The target is a PilZ domain-containing protein from Gammaproteobacteria.

Target sequence: MSAPHTQFEDTCEITGIDNDVTVTGEILQFREHEFITAMIDRSARVSLRWNDRAHVYVGTFGGVEFESPGPKAITGPKRLGGAR

Starting nanobody, numbered sequentially along the chain: QVQLQESGGGLVQAGESLRLSCAASGGTFSIKVMGWFRQAPGKEREFVASIRWSDGKTYAMDFVKGRFTISRDNSKNTLYLQMNSLKPEDTAVYYCAAGLINFLFKGAEAYDYWGQGTQVTVSS

Every structure and outcome here comes from computer prediction, and none has been measured in a lab.

## Variant 1: R52L

R52L comes out behind the starting design in the prediction. In the binder's CDR2, Arg52 hydrogen-bonds to the backbone of target Asn19 and rests against target Val21. A leucine side chain cannot form that bond, which may explain the loss, although the variant has no reliable modelled pose to inspect. The starting design remains the incumbent, the best so far.

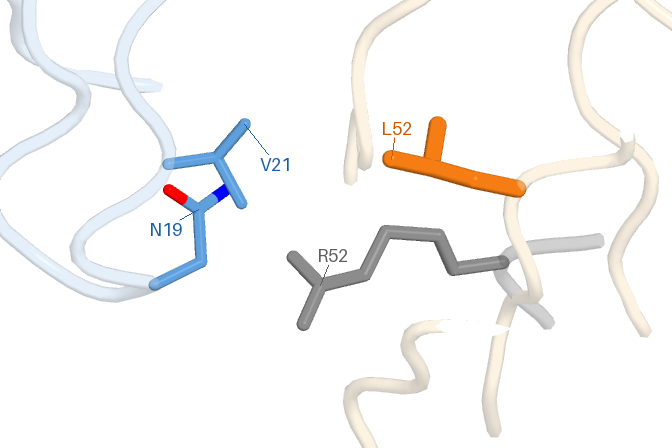
R52L beside target Asn19 and Val21, with the old side chain in gray, the new one in orange and target residues in blue. In every panel, a dashed line is a polar contact in that particular model; only those that persist from model to model count as bonds in the text.

## Variant 2: F105T

F105T is predicted to bind worse and is dropped. The binder's Phe105, in CDR3, covers a largely hydrophobic patch formed by target Phe61, Gly62, Val64 and Phe66. Threonine is short and partly polar, so it probably leaves much of this surface uncovered, but its placement is uncertain.

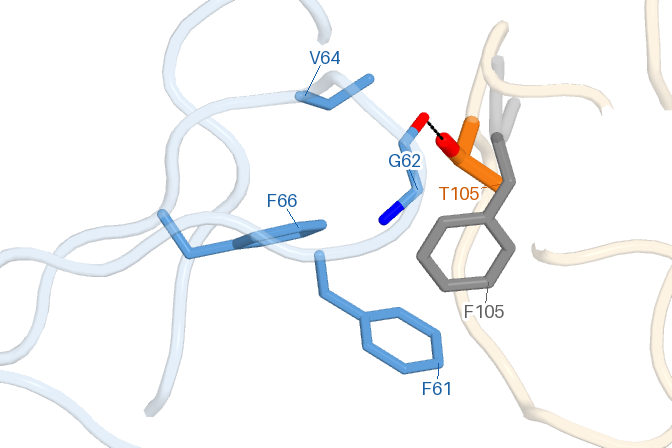
F105T with target Phe61, Gly62, Val64 and Phe66.

## Variant 3: F103Y/F105L/A110V

With F103Y/F105L/A110V, all in CDR3, the modelled interface improves, and this variant becomes the incumbent. Tyr103 keeps the old phenylalanine's contacts with target Asn19, Val21, Val23 and Phe66, while adding hydrogen bonds to Asn19 and to the backbone of Gly16 and Val21. Leu105 covers the same patch as Phe105 did, and Val110 reaches target Gly62 as well as Phe61.

Elsewhere in the binder, Tyr59 now meets target Asp18 and Asn19, Lys57 meets Val21, and Arg52 loses its hydrogen bond. The tyrosine's new bonds are a plausible source of the gain, but this variant cannot separate the three mutations.

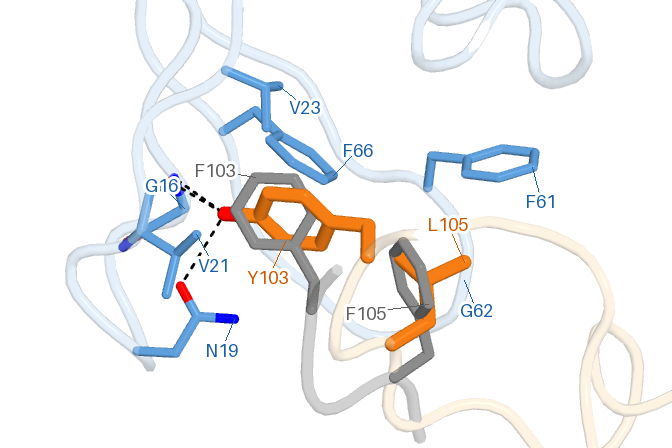
F103Y and F105L with target Gly16, Asn19, Val21, Val23, Phe61, Gly62 and Phe66.

## Variant 4: R52L

On the new incumbent, R52L is a predicted gain and is carried forward. The binder's Arg52 now only grazes target Val21 and Val23, and Leu52 makes no lasting contact. With its bond to Asn19 already gone, the arginine probably has less to lose than in variant 1, so a mutation's effect can depend on its background. The contacts do not explain the gain itself, since other binder residues also lose some, including Leu104's backbone bond to target Asn19.

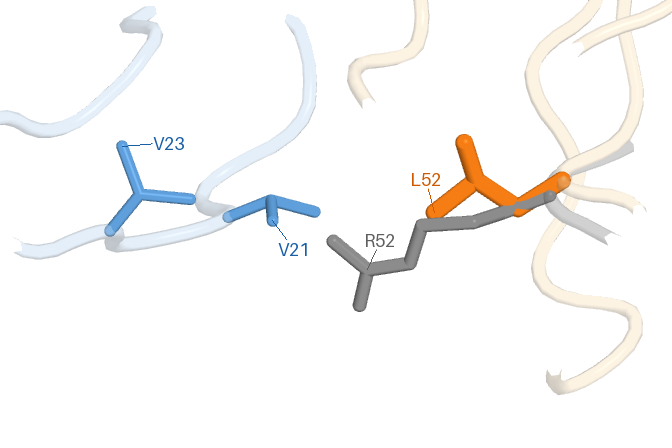
R52L near target Val21 and Val23.

## Variant 5: E109L

E109L falls far behind in the prediction and is not kept. The binder's Glu109 only brushes target Gly62 and Gly63, and the variant cannot be placed with confidence. So slight a contact does not account for the loss. The charged side chain may matter for the shape or solvation of CDR3.

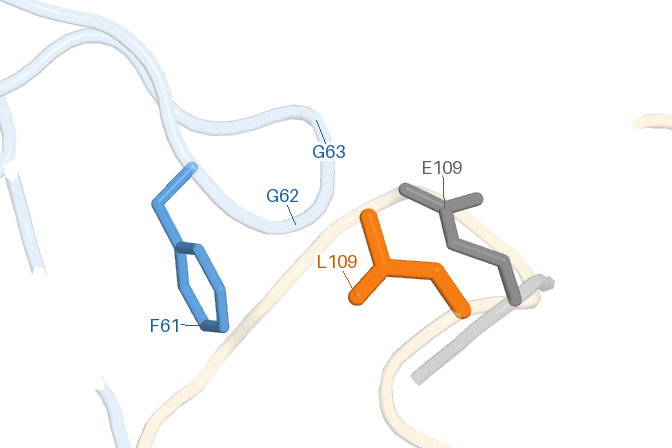
E109L laid onto the incumbent's pose, near target Phe61, Gly62 and Gly63.

## Variant 6: L100R/Y103F/L105F

The modelled interface deteriorates sharply with L100R/Y103F/L105F, so the incumbent stays. The binder's Arg100, like the leucine before it, hardly reaches target Asp41. Phe105 touches target Gly62 and Phe66 in addition to Phe61, more than Leu105 does in this incumbent. Phe103 keeps its hydrophobic contacts but lacks the hydrogen bonds to target Gly16, Asn19 and Val21. Those bonds are the likeliest cause, though the other mutations may contribute.

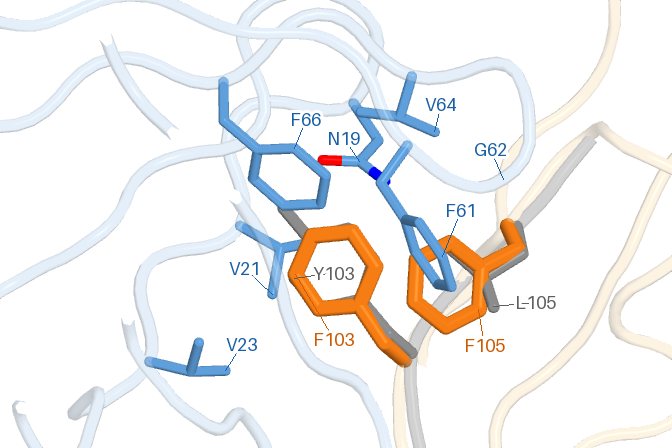
Y103F and L105F with target Asn19, Val21, Val23, Phe61, Gly62, Val64 and Phe66.

## Variant 7: Y59F/L104R/K106R

Y59F/L104R/K106R brings a large predicted loss and is discarded. In the incumbent, Tyr59 lies against target Asp18 and Asn19, and Leu104 skims Asn19, Val21 and Val64. The binder's Lys106 forms a salt bridge with target Asp18, bonds backbone to backbone with Gly62, and leans on Gly63 and Val64.

Arginine at 106 keeps the charge but changes its geometry, while arginine at 104 brings charge close to hydrophobic residues. Without a trustworthy pose or separate variants, no single mutation can be blamed.

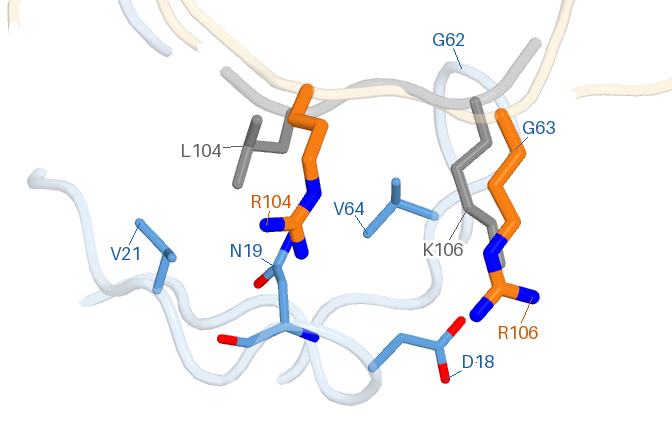
K106R and L104R laid onto the incumbent's pose, with target Asp18, Asn19, Val21, Gly62, Gly63 and Val64.

## Variant 8: L104F

L104F is predicted to bind better and becomes the incumbent. Where the binder's Leu104 made only glancing contacts, Phe104 sits firmly against target Val21. Next door, Leu105 regains its contacts with target Gly62, Val64 and Phe66. The broad nonpolar ring appears both to suit the valine and to help seat the loop.

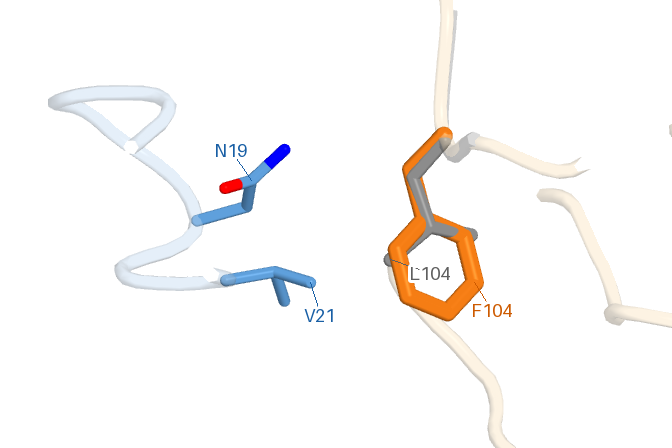
L104F beside target Asn19 and Val21.

## Variant 9: Y103F

Y103F alone is expected to hurt badly and is rejected. It removes just the hydroxyl from the binder's Tyr103, the residue that hydrogen-bonds to target Gly16, Asn19 and Val21, and no dependable pose remains. This isolates a mutation from variant 6 and suggests that the hydroxyl anchors the ring in its otherwise hydrophobic site.

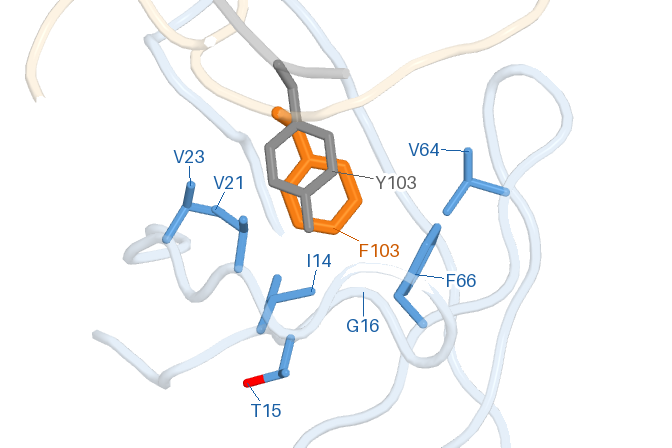
Y103F among target Ile14, Thr15, Gly16, Val21, Val23, Val64 and Phe66.

## Variant 10: F29S

F29S leaves the prediction essentially unchanged, and the incumbent stands. Neither phenylalanine nor serine at this CDR1 position keeps any contact with the target, which probably explains why so large a chemical change matters so little.

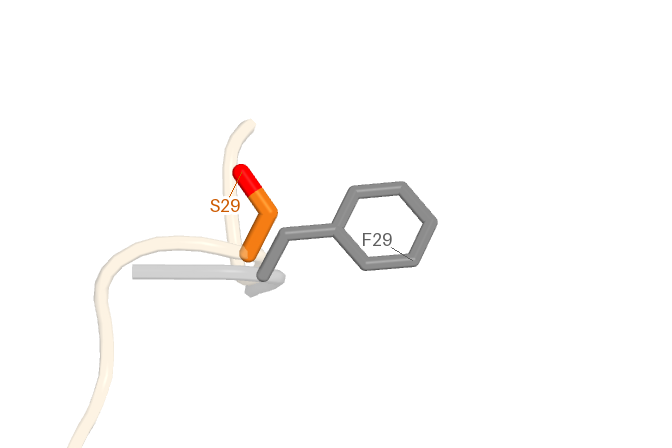
F29S, with no target residue close enough to be drawn.

## Variant 11: K57R

K57R comes out about level in the prediction and is not adopted. The binder's Lys57, in CDR2, no longer holds a contact with the target, and Arg57 merely grazes target Val21. The charge is preserved, and the extra reach seems to add little.

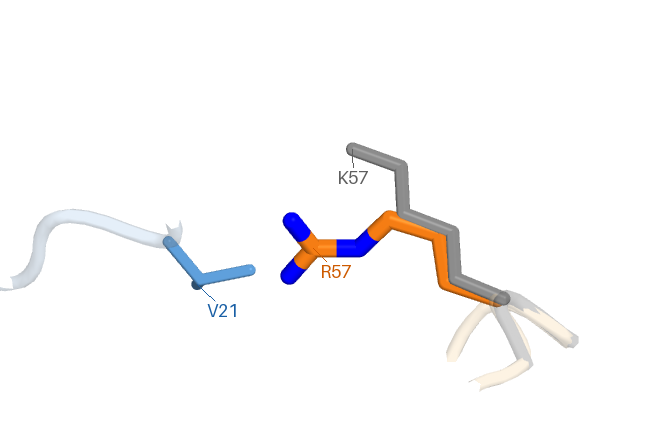
K57R near target Val21.

## Variant 12: Y103F/F104V/V110Y

Y103F/F104V/V110Y is predicted to bind far worse, and none of it is kept. The binder loses the Tyr103 hydroxyl, trades the ring on target Val21 for a short valine, and gains a bulky tyrosine where Val110 met target Phe61 and Gly62. The resulting pose is unreliable. Because Y103F causes a large predicted loss by itself, little can be learned about the other two mutations.

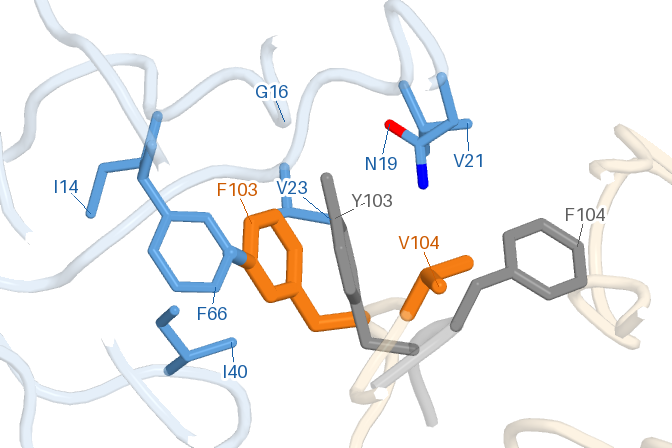
Y103F and F104V with target Ile14, Gly16, Asn19, Val21, Val23, Ile40 and Phe66.

## Variant 13: V110E

V110E produces a large predicted loss and is set aside. The binder's Val110 lies against target Phe61 and Gly62, a surface with no positive charge to pair with a glutamate. Taking a carboxylate out of water there would be costly, which may be why the variant finds no convincing pose.

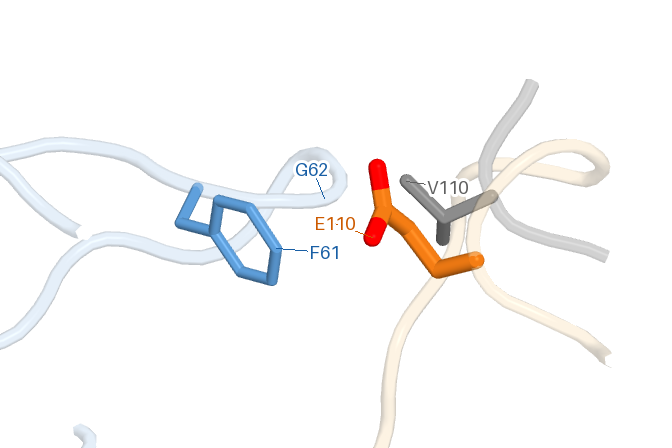
V110E beside target Phe61 and Gly62.

## Variant 14: Y59F/N102H/F104W

With Y59F/N102H/F104W, the modelled interface deteriorates greatly, and the incumbent is retained. The binder's Phe59 still touches target Asn19 but cannot make the hydrogen bond that Tyr59 now forms with Asp18. His102 preserves the backbone bond from Asn102 to target Asp41 and adds contact with that residue.

Trp104 stays on target Val21, while the binder's Tyr103 loses its packing against Asn19 and Val21. The larger ring may crowd its neighbour, but the mutations' separate effects are unknown.

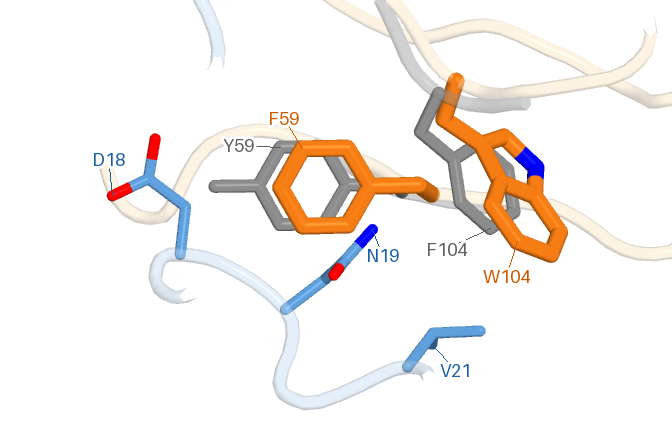
F104W and Y59F with target Asp18, Asn19 and Val21.

## Variant 15: I101L

I101L comes out far behind in the prediction and is dropped. The binder's Ile101, in CDR3, fits against target Ala44 and Phe61, whereas the leucine variant has no well-defined pose. The two side chains match in size and are both hydrophobic, so the likely difference is shape: isoleucine branches nearer the backbone, which affects both its fit and the loop's conformation.

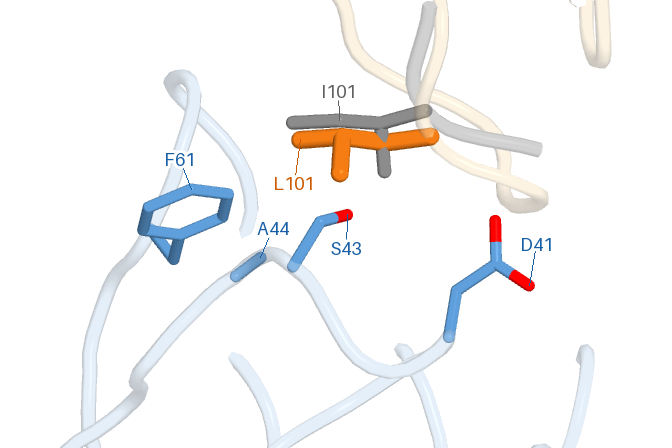
I101L with target Asp41, Ser43, Ala44 and Phe61.

## Variant 16: Y103N

Y103N is expected to hurt severely, so the binder keeps Tyr103. Asparagine can form hydrogen bonds, but it is probably too short to reach the tyrosine's partners, and it has no ring to set against target Val21, Val23 and Phe66. Its pose is uncertain. Taken with Y103F, this suggests that the site needs the ring and the hydroxyl together.

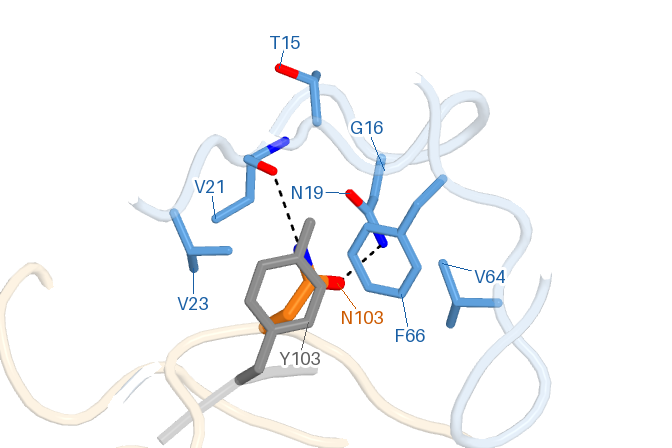
Y103N among target Thr15, Gly16, Asn19, Val21, Val23, Val64 and Phe66.

## Variant 17: F104Y

F104Y is predicted to bind much worse and is not kept. The binder's Tyr104 rests on target Val21 just as Phe104 does, so the contacts do not explain the drop. The added hydroxyl may lack a partner here, unlike the one at position 103.

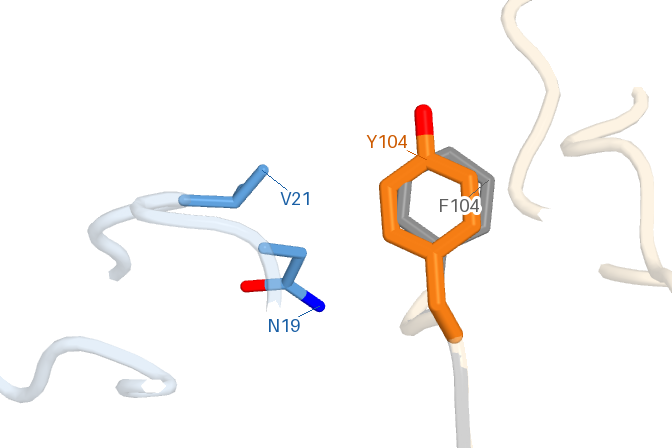
F104Y beside target Asn19 and Val21.

## Variant 18: N102A/L105V/K106R

N102A/L105V/K106R gives a large predicted loss, leaving the incumbent in place. The binder's Ala102 could in principle keep the backbone bond to target Asp41. Val105 has less reach than leucine across target Phe61, Gly62, Val64 and Phe66, and Arg106 could disturb the salt bridge to target Asp18. The pose is too uncertain to confirm any of this, and no mutation is isolated.

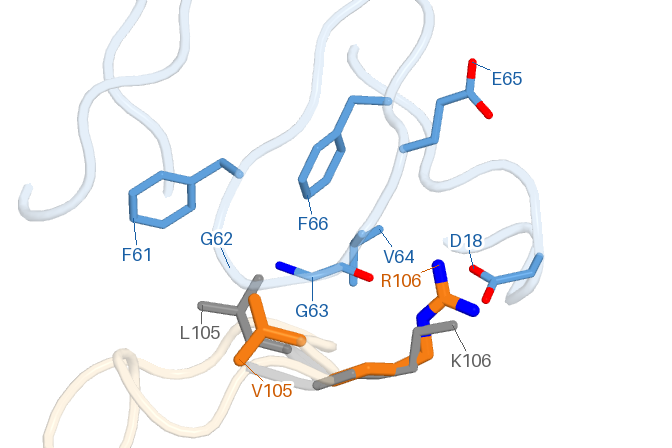
K106R and L105V laid onto the incumbent's pose, with target Asp18, Phe61, Gly62, Gly63, Val64, Glu65 and Phe66.

## The resulting design

The best design overall is variant 8, which carries R52L/F103Y/L104F/F105L/A110V. It is predicted to bind far better than the starting nanobody, and its modelled interface is moderately confident.

Its sequence: QVQLQESGGGLVQAGESLRLSCAASGGTFSIKVMGWFRQAPGKEREFVASILWSDGKTYAMDFVKGRFTISRDNSKNTLYLQMNSLKPEDTAVYYCAAGLINYFLKGAEVYDYWGQGTQVTVSS

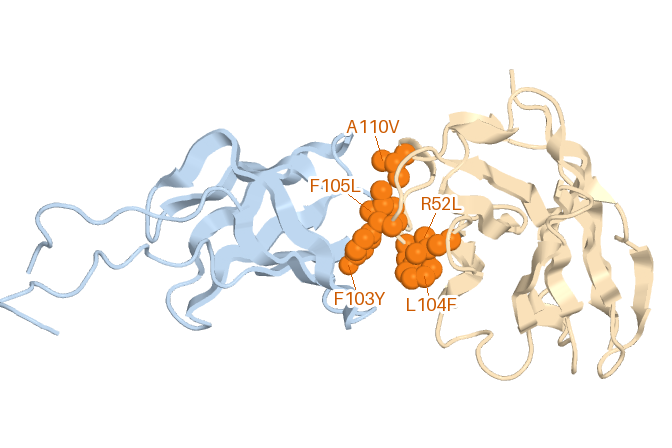
The whole final complex, with the target in pale blue, the binder in pale orange and the side chains that differ from the start as orange spheres.

## What the target wants

The predictions favor a CDR3 that covers the target's hydrophobic strand residues and is held by polar bonds around them. The clearest preference is tyrosine at binder position 103, with its ring against target Val21, Val23 and Phe66 and hydrogen bonds to Gly16, Asn19 and Val21. Around it, they favor phenylalanine at 104 on target Val21, isoleucine at 101 against Ala44 and Phe61, a sizeable hydrophobic residue such as leucine at 105 across Phe61, Val64 and Phe66, and a small nonpolar one such as valine at 110 beside Phe61 and Gly62.

In the modelled complex, the binder's Lys106 and Tyr59 engage target Asp18, its Lys32 and the backbone of Asn102 engage Asp41, and the backbone of Lys106 and Gly107 bonds to Gly62. These look worth preserving, though none was changed alone. Binder positions 29 and 57 tolerate the substitutions tried, and leucine at 52 is favored only in the background where arginine has lost its hydrogen bond.

The predictions argue against removing the ring or hydroxyl at 103, adding a hydroxyl at 104, placing threonine at 105 or glutamate at 110, and putting leucine in place of Ile101 or Glu109. On this surface, even a conservative substitution can carry a large predicted cost.